# Editing a minibinder against a Paraburkholderia DUF4440 protein

The target is a DUF4440 domain-containing protein from Paraburkholderia, possibly a single domain of it. All structures and binding changes here are computed, and none is confirmed by measurement.

Target sequence: MANANTDFQQFFKDREAAGQSFVNGNAGPVTRLIATRVPVTFFGPTGTVEQQAGAIAEVFRKQAAPFRRGDSELETLQVHVDSTSAYWVGIQKARVTIGNLATPMDMNLRVTELFRLEDGAWKLVHRHADPLGPRT

Starting binder: GRFTLEVVKFDADGEEWAAALIFDAETGEVVALFIFLISPDGESAEMVQPRIYRPDARGQTPTIEELNSN

Predicted complex (target, then binder):
């Protein structure tokens, strides 16, 4: 039996790469991480709730589409991996250019993601994201 | 007012989008940005990203009331 922690570490590298594709306008890789089995949930950074994989995928597509170029980085605050479930809590940092606007903008989010092992593959089953506030 | 607004439309992924840029009237710098997807019929707009803020020189961002004040 494969080591769940080692398999999750490789999955999370793929998750990081999916985030980099996302900030360059391509939501395909992150969409492929969404679980195919219910329940799945997404608390989006505009305050919305989605509970269907197709709707979550459409939110990801719309959020990525205006990005022309970007760099993203994940700062891990917590991570925990069990045999069939895992969670990650952290800061998703990105610097992006939007549409035809020349000035790059920072888009930083506080993120909690939950994962489940489905048929031998780790999948995203919940994402909660909201804007990182100013530092005081 | 303290702030001015500029709306810029652009195309992405086969759809029409708008960015609303809020400028500090004194410095001319962007202090807020909103991104909207325009519906295919042009009758509605959806905010798809969180509002993006940069504090102005006074450490402030616009409120709805400040945008409406004259």
């Amino acid at each position: 039996m494969a080591n769940a922690n080692t398999d999750f570490q490789q999955f999370f590298k793929d998750r990081e790469a999916a985030g980099q594709s996302f900030v360059n306008g391509n939501a395909g890789p992150v969409t492929r991480l969404i679980a195919t089995r219910v329940p799945v949930t997404f608390f989006g950074p505009t305050g919305t709730v989605e509970q269907q994989a197709g709707a979550i995928a459409e939110v990801f597509r719309k959020q990525a589409a205006p990005f022309r170029r970007g760099d993203s980085e994940l700062e891990t605050l917590q991570v925990h991996v069990d045999s069939t479930s895992a969670y990650w809590v952290g800061i998703q940092k990105a610097r992006v250019t939007i549409g035809n606007l020349a000035t790059p903008m920072d888009m930083n989010l506080r993120v909690t993601e939950l994962f489940r092992l489905e048929d031998g593959a780790w999948k995203l089953v919940h994402r909660h994201a909201d804007p990182l506030g100013p530092r005081t | 007012g303290r702030f001015t607004l500029e709306v810029v439309k652009f195309d992405a992924d086969g759809e029409e989008w708008a960015a609303a840029l809020i400028f500090d009237a004194e410095t001319g710098e962007v202090v807020a940005l909103f991104i909207f997807l325009i519906s295919p019929d042009g009758e509605s707009a959806e905010m798809v990203q969180p509002r993006i803020y940069r504090p102005d020189a006074r450490g402030q961002t616009p409120t709805i009331e400040e945008l409406n004040s004259n």

Residues belong to the binder unless marked as the target's. The 70-residue binder presents four strands. Phe10, Trp17 and Ile35 gather around target Pro66, while Leu33, Ile52 and Arg54 touch target Met105. Asp13 and Glu15 form salt bridges with target Arg61, and Glu46 with target Lys62. Each design is built from, and compared with, the best design so far.

## p.Trp17Gln + p.Pro50Met

Problem: Is this pair likely to make the binder stickier?

Solution: No, likely far less sticky. Originally, Trp17 (strand 2) covers target Lys62, Ala65 and Pro66, and Pro50 (strand 4) meets target Pro45 and Pro131. The edited binder has no reliable placement, so contacts cannot show which lost ring matters.

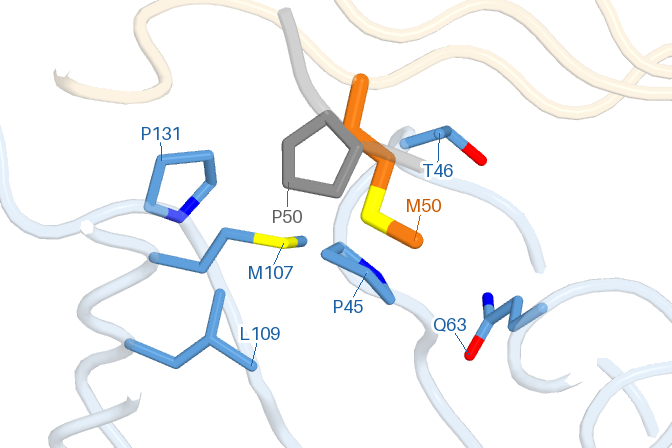
p.Pro50Met near target Pro45 and Pro131, with the old side chain gray, the new one orange and target residues blue. In every panel, a dashed line is a polar contact in that particular model; the text follows the consensus of the predictions, so the two can differ.

## p.Val8Tyr + p.Gln49Trp

Problem: In the model, does this pair tighten or loosen the complex?

Solution: It tightens the modelled complex, and both edits carry forward. On strand 1, Tyr8 reaches target Leu101, where valine had no steady contact. On strand 4, Trp49 keeps glutamine's contacts with target Gln63 and Met107, including the hydrogen bond to the Gln63 backbone, and adds target Phe22, Pro45, Phe67 and Leu109. Filling this hydrophobic pocket plausibly helps, though the pose also shifts and neither edit is isolated.

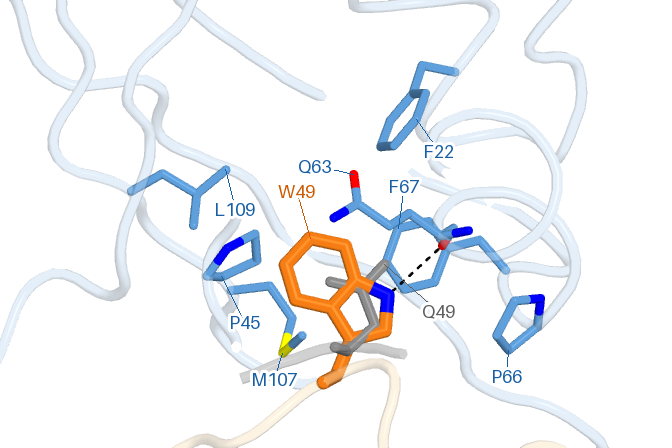
p.Gln49Trp among target Phe22, Pro45, Gln63, Phe67, Met107 and Leu109.

## p.Phe10Leu + p.Glu15Arg

Problem: How does this variant bind compared with the best design so far?

Solution: It is predicted to bind far more weakly. On strand 1, Leu10 trades phenylalanine's hold on target Pro66, Ile98 and Gly99 for target Leu101. Arg15 (strand 2) loses the salt bridge to target Arg61, as does Asp13. Lost packing and like-charge repulsion could both contribute.

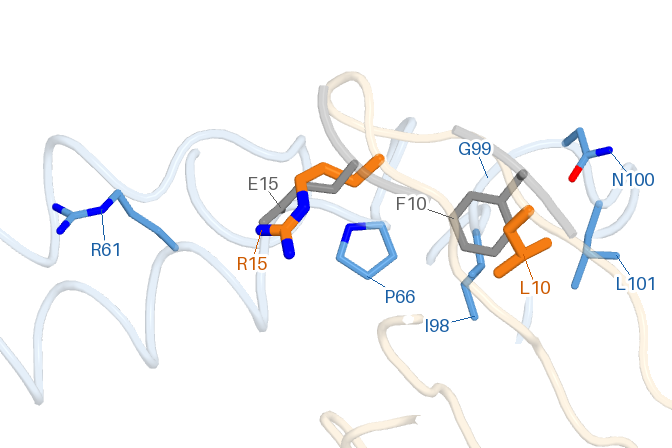
p.Phe10Leu + p.Glu15Arg with target Arg61, Pro66, Ile98 and Leu101.

## p.Tyr8Asp + p.Trp17Tyr

Problem: Is the binder expected to bind better with these edits?

Solution: No, about the same. Asp8 leaves target Leu101 and only grazes target Asn100. Tyr17 releases target Lys62 but still covers target Ala65 and Pro66 in a shifted pose. A smaller aromatic seems adequate here, and Tyr8 looks dispensable, hinting that Trp49 supplies the earlier gain.

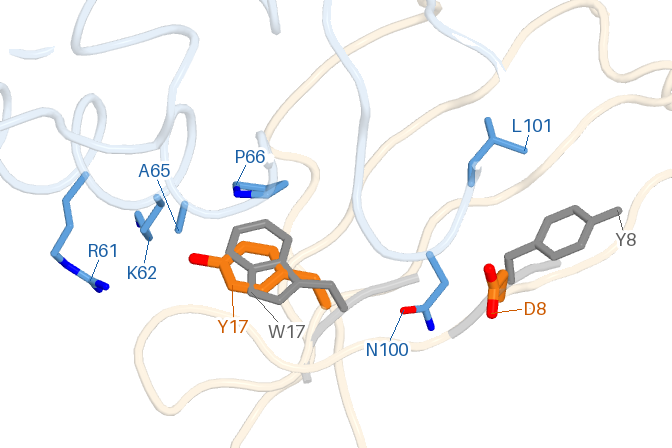
p.Tyr8Asp + p.Trp17Tyr with target Ala65, Pro66, Asn100 and Leu101.

## p.Ile35Thr + p.Leu37Glu

Problem: True or false: these edits strengthen predicted binding.

Solution: False; predicted binding gets much weaker. Both sit on strand 3. Thr35 keeps target Pro66 but loses target Ile98. Glu37 touches target Lys62, as leucine did, and adds a salt bridge, while Glu15 loses its own. The new charge pair apparently cannot repay the loss of nonpolar side chains.

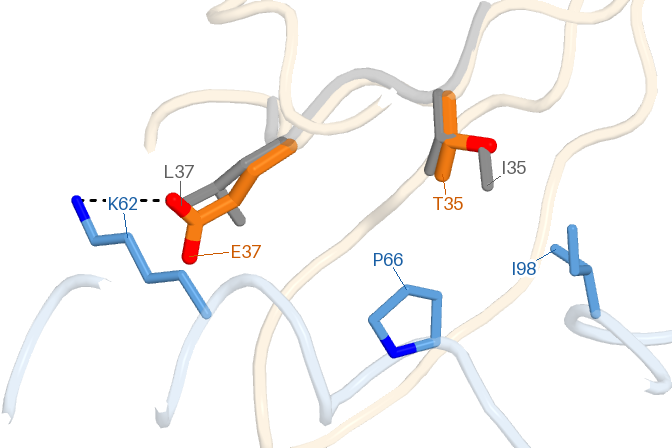
p.Ile35Thr + p.Leu37Glu with target Lys62, Pro66 and Ile98.

## p.Pro62Asp + p.Leu67Met

Problem: Would dropping this pair mean missing a better binder?

Solution: No, predicted binding is about the same. In the binder's helix, Asp62 gives up proline's contact with target Met105 and just brushes target Arg135. Met67 loses leucine's contact with target Thr103. Both contacts appear peripheral.

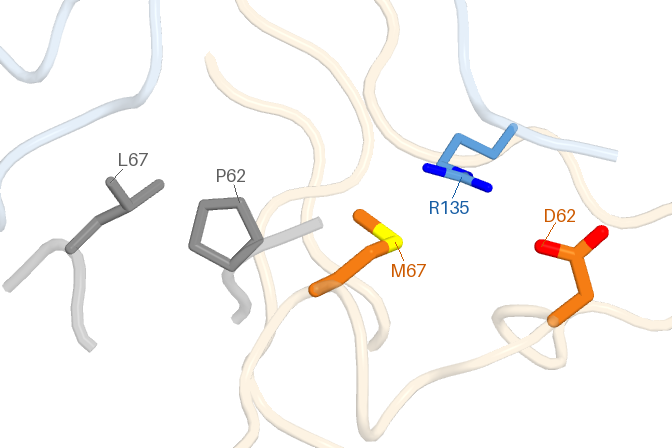
p.Pro62Asp + p.Leu67Met with target Arg135, the old binder laid onto the new pose.

## p.Leu21Ala + p.Glu66Met

Problem: Are these edits likely to make the binder stickier?

Solution: No, likely unchanged. Ala21 (strand 2) no longer reaches target Met105. In the helix, Met66 rests against target Thr103, replacing a backbone hydrogen bond. Elsewhere, Arg51 and Tyr53 lose hydrogen bonds while Phe10 and Pro50 gain packing, so small changes may cancel.

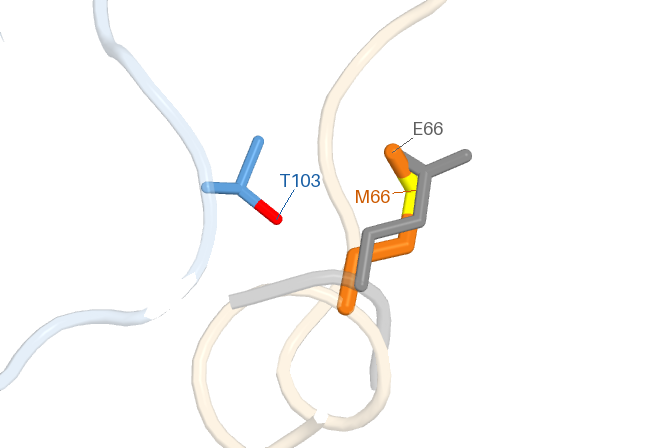
p.Glu66Met beside target Thr103.

## p.Leu33Val + p.Met47Tyr

Problem: Does this pair tighten or loosen the modelled complex?

Solution: It loosens the modelled complex. Val33 (strand 3) keeps target Met105 and adds target Ile98, while Tyr47 (strand 4) touches target Thr46 as methionine did. These contacts do not explain the decline. The pose shifts, however, and Arg51 loses its hydrogen bond to the target Leu132 backbone.

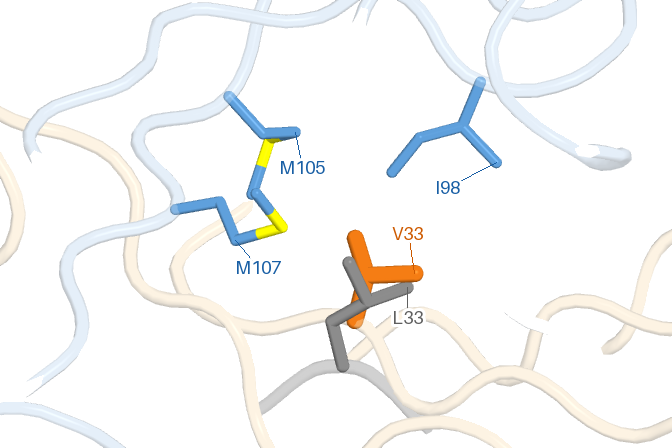
p.Leu33Val with target Ile98, Met105 and Met107.

## p.Trp17Tyr + p.Arg51Pro

Problem: How does this variant compare with the best design so far?

Solution: It is predicted to bind about as well. Tyr17 again keeps target Ala65 and Pro66 without target Lys62. Pro51 (strand 4) cannot donate arginine's hydrogen bond to target Leu132 and only skims target Pro131. That bond seems expendable in this shifted pose.

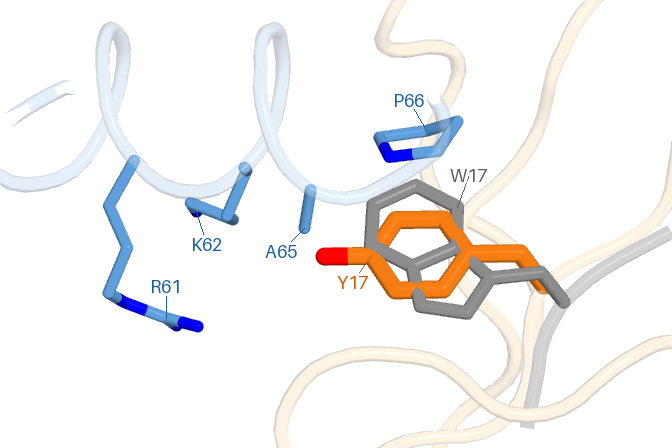
p.Trp17Tyr with target Lys62, Ala65 and Pro66.

## p.Leu33Glu + p.Arg51Lys

Problem: Does the binder bind better in the model with these edits?

Solution: No, far worse in the model. Glu33 still lies against target Met105, Lys51 loses the bond to target Leu132, and the shifted pose pulls Tyr53 off target Met105 and Asp106. Since Pro51 is tolerated, a charge against nonpolar methionine is the likelier cause.

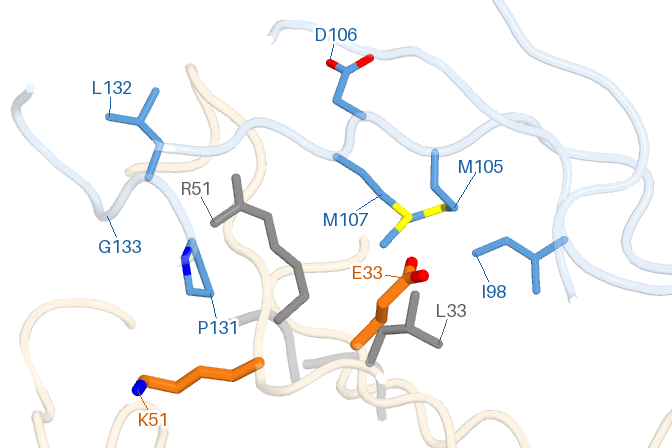
p.Leu33Glu + p.Arg51Lys with target Met105, Asp106, Pro131 and Leu132.

## p.Ala12Leu + p.Asp13Trp

Problem: True or false: this pair strengthens predicted binding.

Solution: False; predicted binding falls sharply, and the binder docks differently. Ala12 (strand 1) only grazed target Ala65 and Pro66, whereas Leu12 contacts target Pro66, Ile98 and Met107. In the adjoining loop, Trp13 abandons the salt bridge with target Arg61 for target Pro45, Thr46, Gln63 and Phe67. It occupies part of Trp49's pocket, so these contacts probably replace a better arrangement.

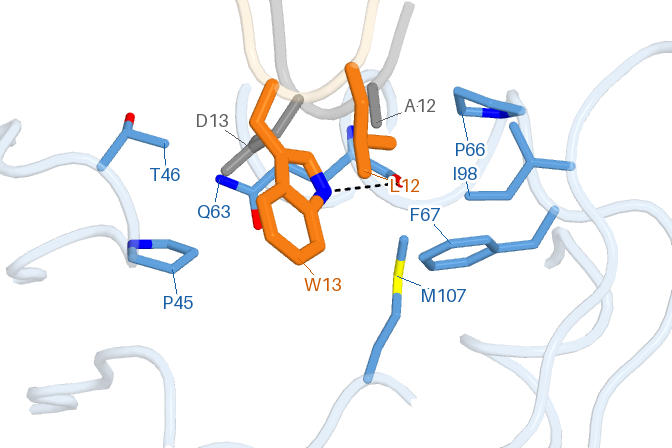
p.Ala12Leu + p.Asp13Trp with target Pro45, Gln63, Pro66 and Phe67, the old binder laid onto the new pose.

## p.Glu15Gln + p.Glu46Trp

Problem: Would leaving this pair out sacrifice a better binder?

Solution: No, predicted binding declines. Gln15 loses the salt bridge to target Arg61, and Trp46 (strand 4) loses the one to target Lys62. Neither finds a steady replacement, suggesting that this basic helix favors acidic partners.

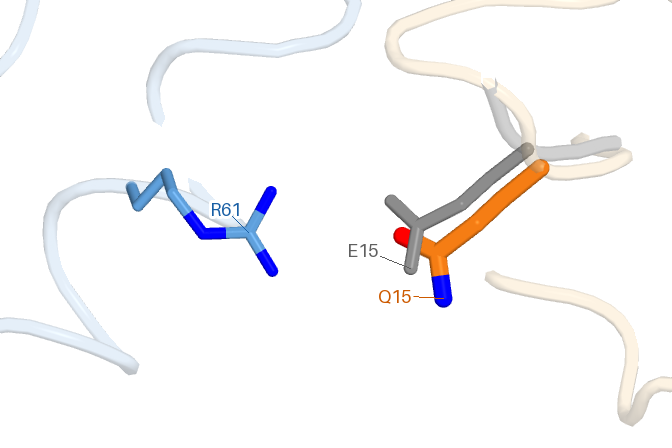
p.Glu15Gln with target Arg61.

## p.Glu15Gln + p.Leu37Pro

Problem: Is this combination likely to make the binder stickier?

Solution: No, likely much less sticky. Gln15 again lets go of target Arg61, and Pro37 keeps little of leucine's contact with target Lys62. Proline lacks a backbone NH and may also disturb strand 3, which could explain the steeper decline.

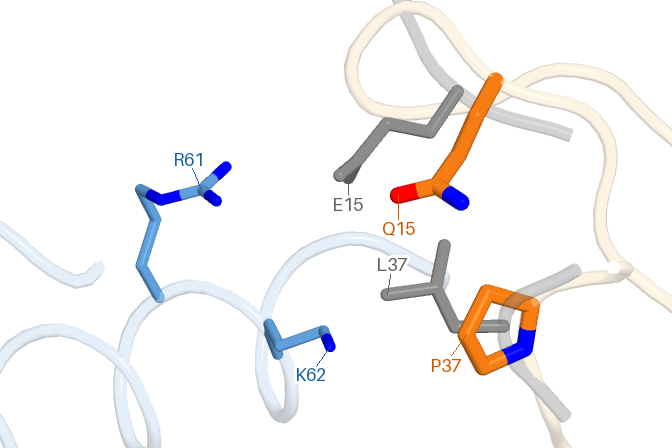
p.Glu15Gln + p.Leu37Pro with target Arg61 and Lys62.

## p.Asp13Val + p.Trp17Gly

Problem: Do these edits tighten or loosen the modelled complex?

Solution: They loosen the modelled complex greatly. Val13 cannot pair with target Arg61, and Gly17 leaves target Lys62, Ala65 and Pro66 without tryptophan's cover. Together with the glutamine and tyrosine variants, this suggests that position 17 needs a ring, although the lost charge may contribute.

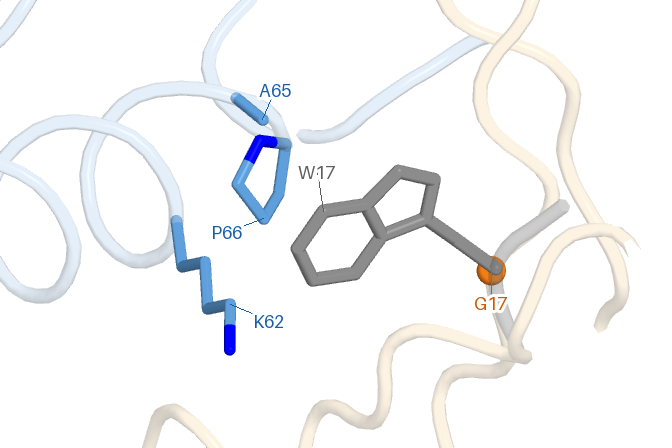
p.Trp17Gly with target Lys62, Ala65 and Pro66.

## p.Arg51Tyr + p.Tyr53Ile

Problem: How does this variant bind relative to the best design so far?

Solution: Its predicted binding is about equal. Tyr51 swaps the bond to target Leu132 for one to the target Asn108 backbone, and lies along target Met107, Asn108 and Pro131. In the following loop, Ile53 loses tyrosine's packing and hydrogen bond with target Asp106 and hardly reaches target Met105. Gain and loss may balance.

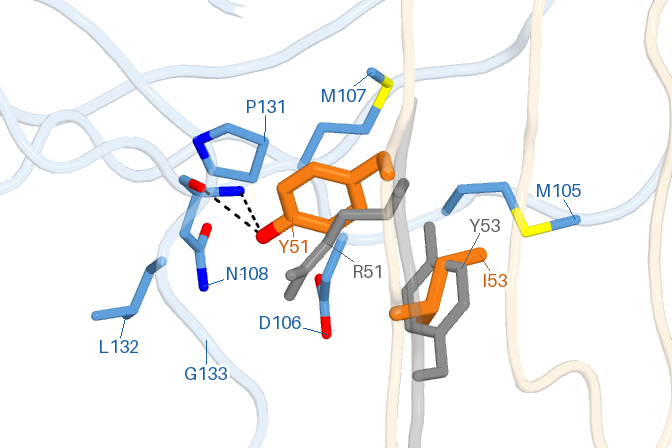
p.Arg51Tyr + p.Tyr53Ile with target Met105, Asp106, Asn108 and Pro131.

## p.Phe10Val + p.Leu67Tyr

Problem: Is binding expected to improve with this pair?

Solution: No, it is expected to be far worse. Val10 loses target Pro66 and only brushes target Ile98, Gly99 and Asn100. Tyr67 leaves target Thr103, but Met67 does so without evident cost, which points toward the missing phenylalanine ring.

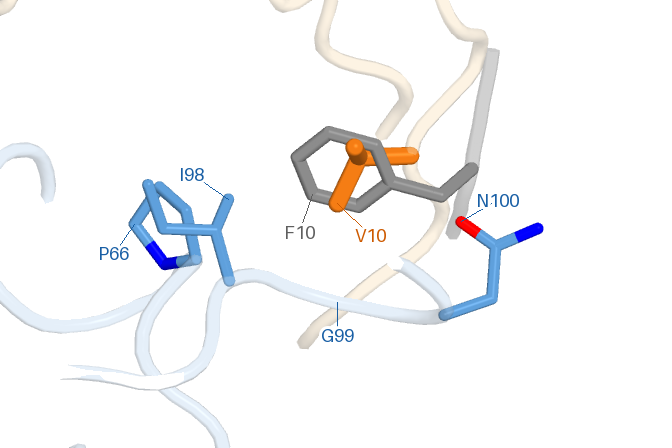
p.Phe10Val with target Pro66, Ile98, Gly99 and Asn100.

## p.Arg51Gln + p.Pro62Gln

Problem: True or false: these edits strengthen predicted binding.

Solution: True, predicted binding improves, and both carry forward. Gln51 keeps the hydrogen bond to the target Leu132 backbone and adds contact with target Met107, while Gln62 leaves target Met105. Nearby, Pro50 regains target Pro131, Ile52 meets target Pro134, and Arg58 bonds to that proline's backbone. A closer fit along this target loop may explain the gain, but neither edit is isolated.

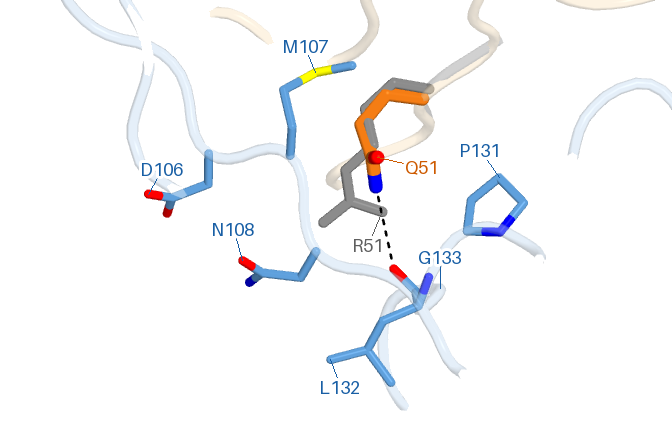
p.Arg51Gln with target Met107, Pro131 and Leu132.

## p.Phe10Gln + p.Leu21Val

Problem: Would discarding this pair mean overlooking a better binder?

Solution: No, predicted binding drops steeply. Gln10 gains a hydrogen bond to the target Asn100 backbone but loses target Pro66 and Ile98. Val21 loses target Leu101, leucine's partner in the best design so far. Lys9 also loses a hydrogen bond and Asp13 its salt bridge. Since Ala21 is tolerated earlier, losing Phe10 is the likelier cause.

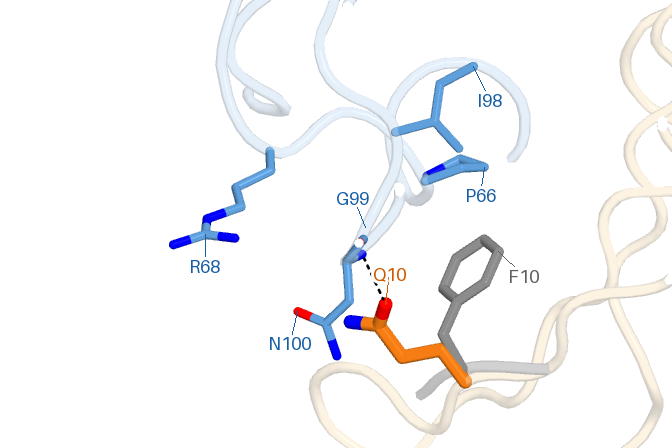
p.Phe10Gln with target Pro66, Ile98, Gly99 and Asn100.

## What this target wants

The best design overall is p.Val8Tyr + p.Gln49Trp + p.Arg51Gln + p.Pro62Gln. It has a confidently modelled interface and is predicted to bind far better than the start.

Final binder: GRFTLEVYKFDADGEEWAAALIFDAETGEVVALFIFLISPDGESAEMVWPQIYRPDARGQTQTIEELNSN

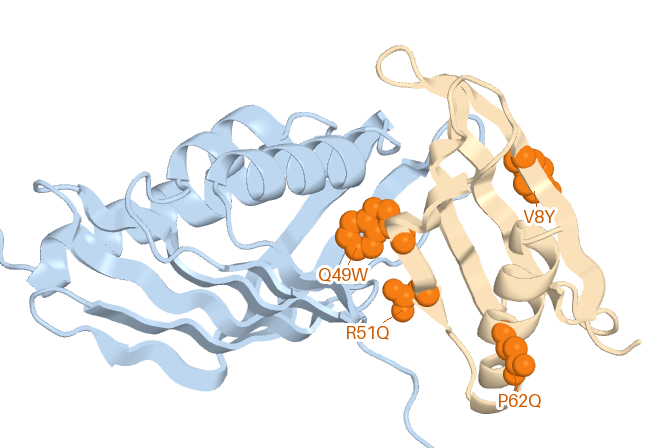
The final complex, with the target pale blue, the binder pale orange and side chains that differ from the start as orange spheres.

Every design changes two residues, so advice on single positions is inferred. The predictions favor aromatic anchors: Trp49 in the pocket lined by target Phe22, Pro45, Phe67, Met107 and Leu109, Phe10 against target Pro66 and Ile98, and tryptophan or tyrosine at 17 over target Ala65 and Pro66.

Around these, they favor Leu33, Ile35 and Leu37 as nonpolar support, and acidic residues at 13, 15 and 46 near target Arg61 and Lys62, although Glu15 makes no steady bridge in the final model. Glutamine suits position 51, beside target Met107 and Leu132. Positions 8, 21, 62, 66 and 67 appear more forgiving.

The predictions argue against removing the rings at 10 and 17, putting polar residues or proline on strand 3, stripping the acidic residues, and adding bulk at 12 and 13.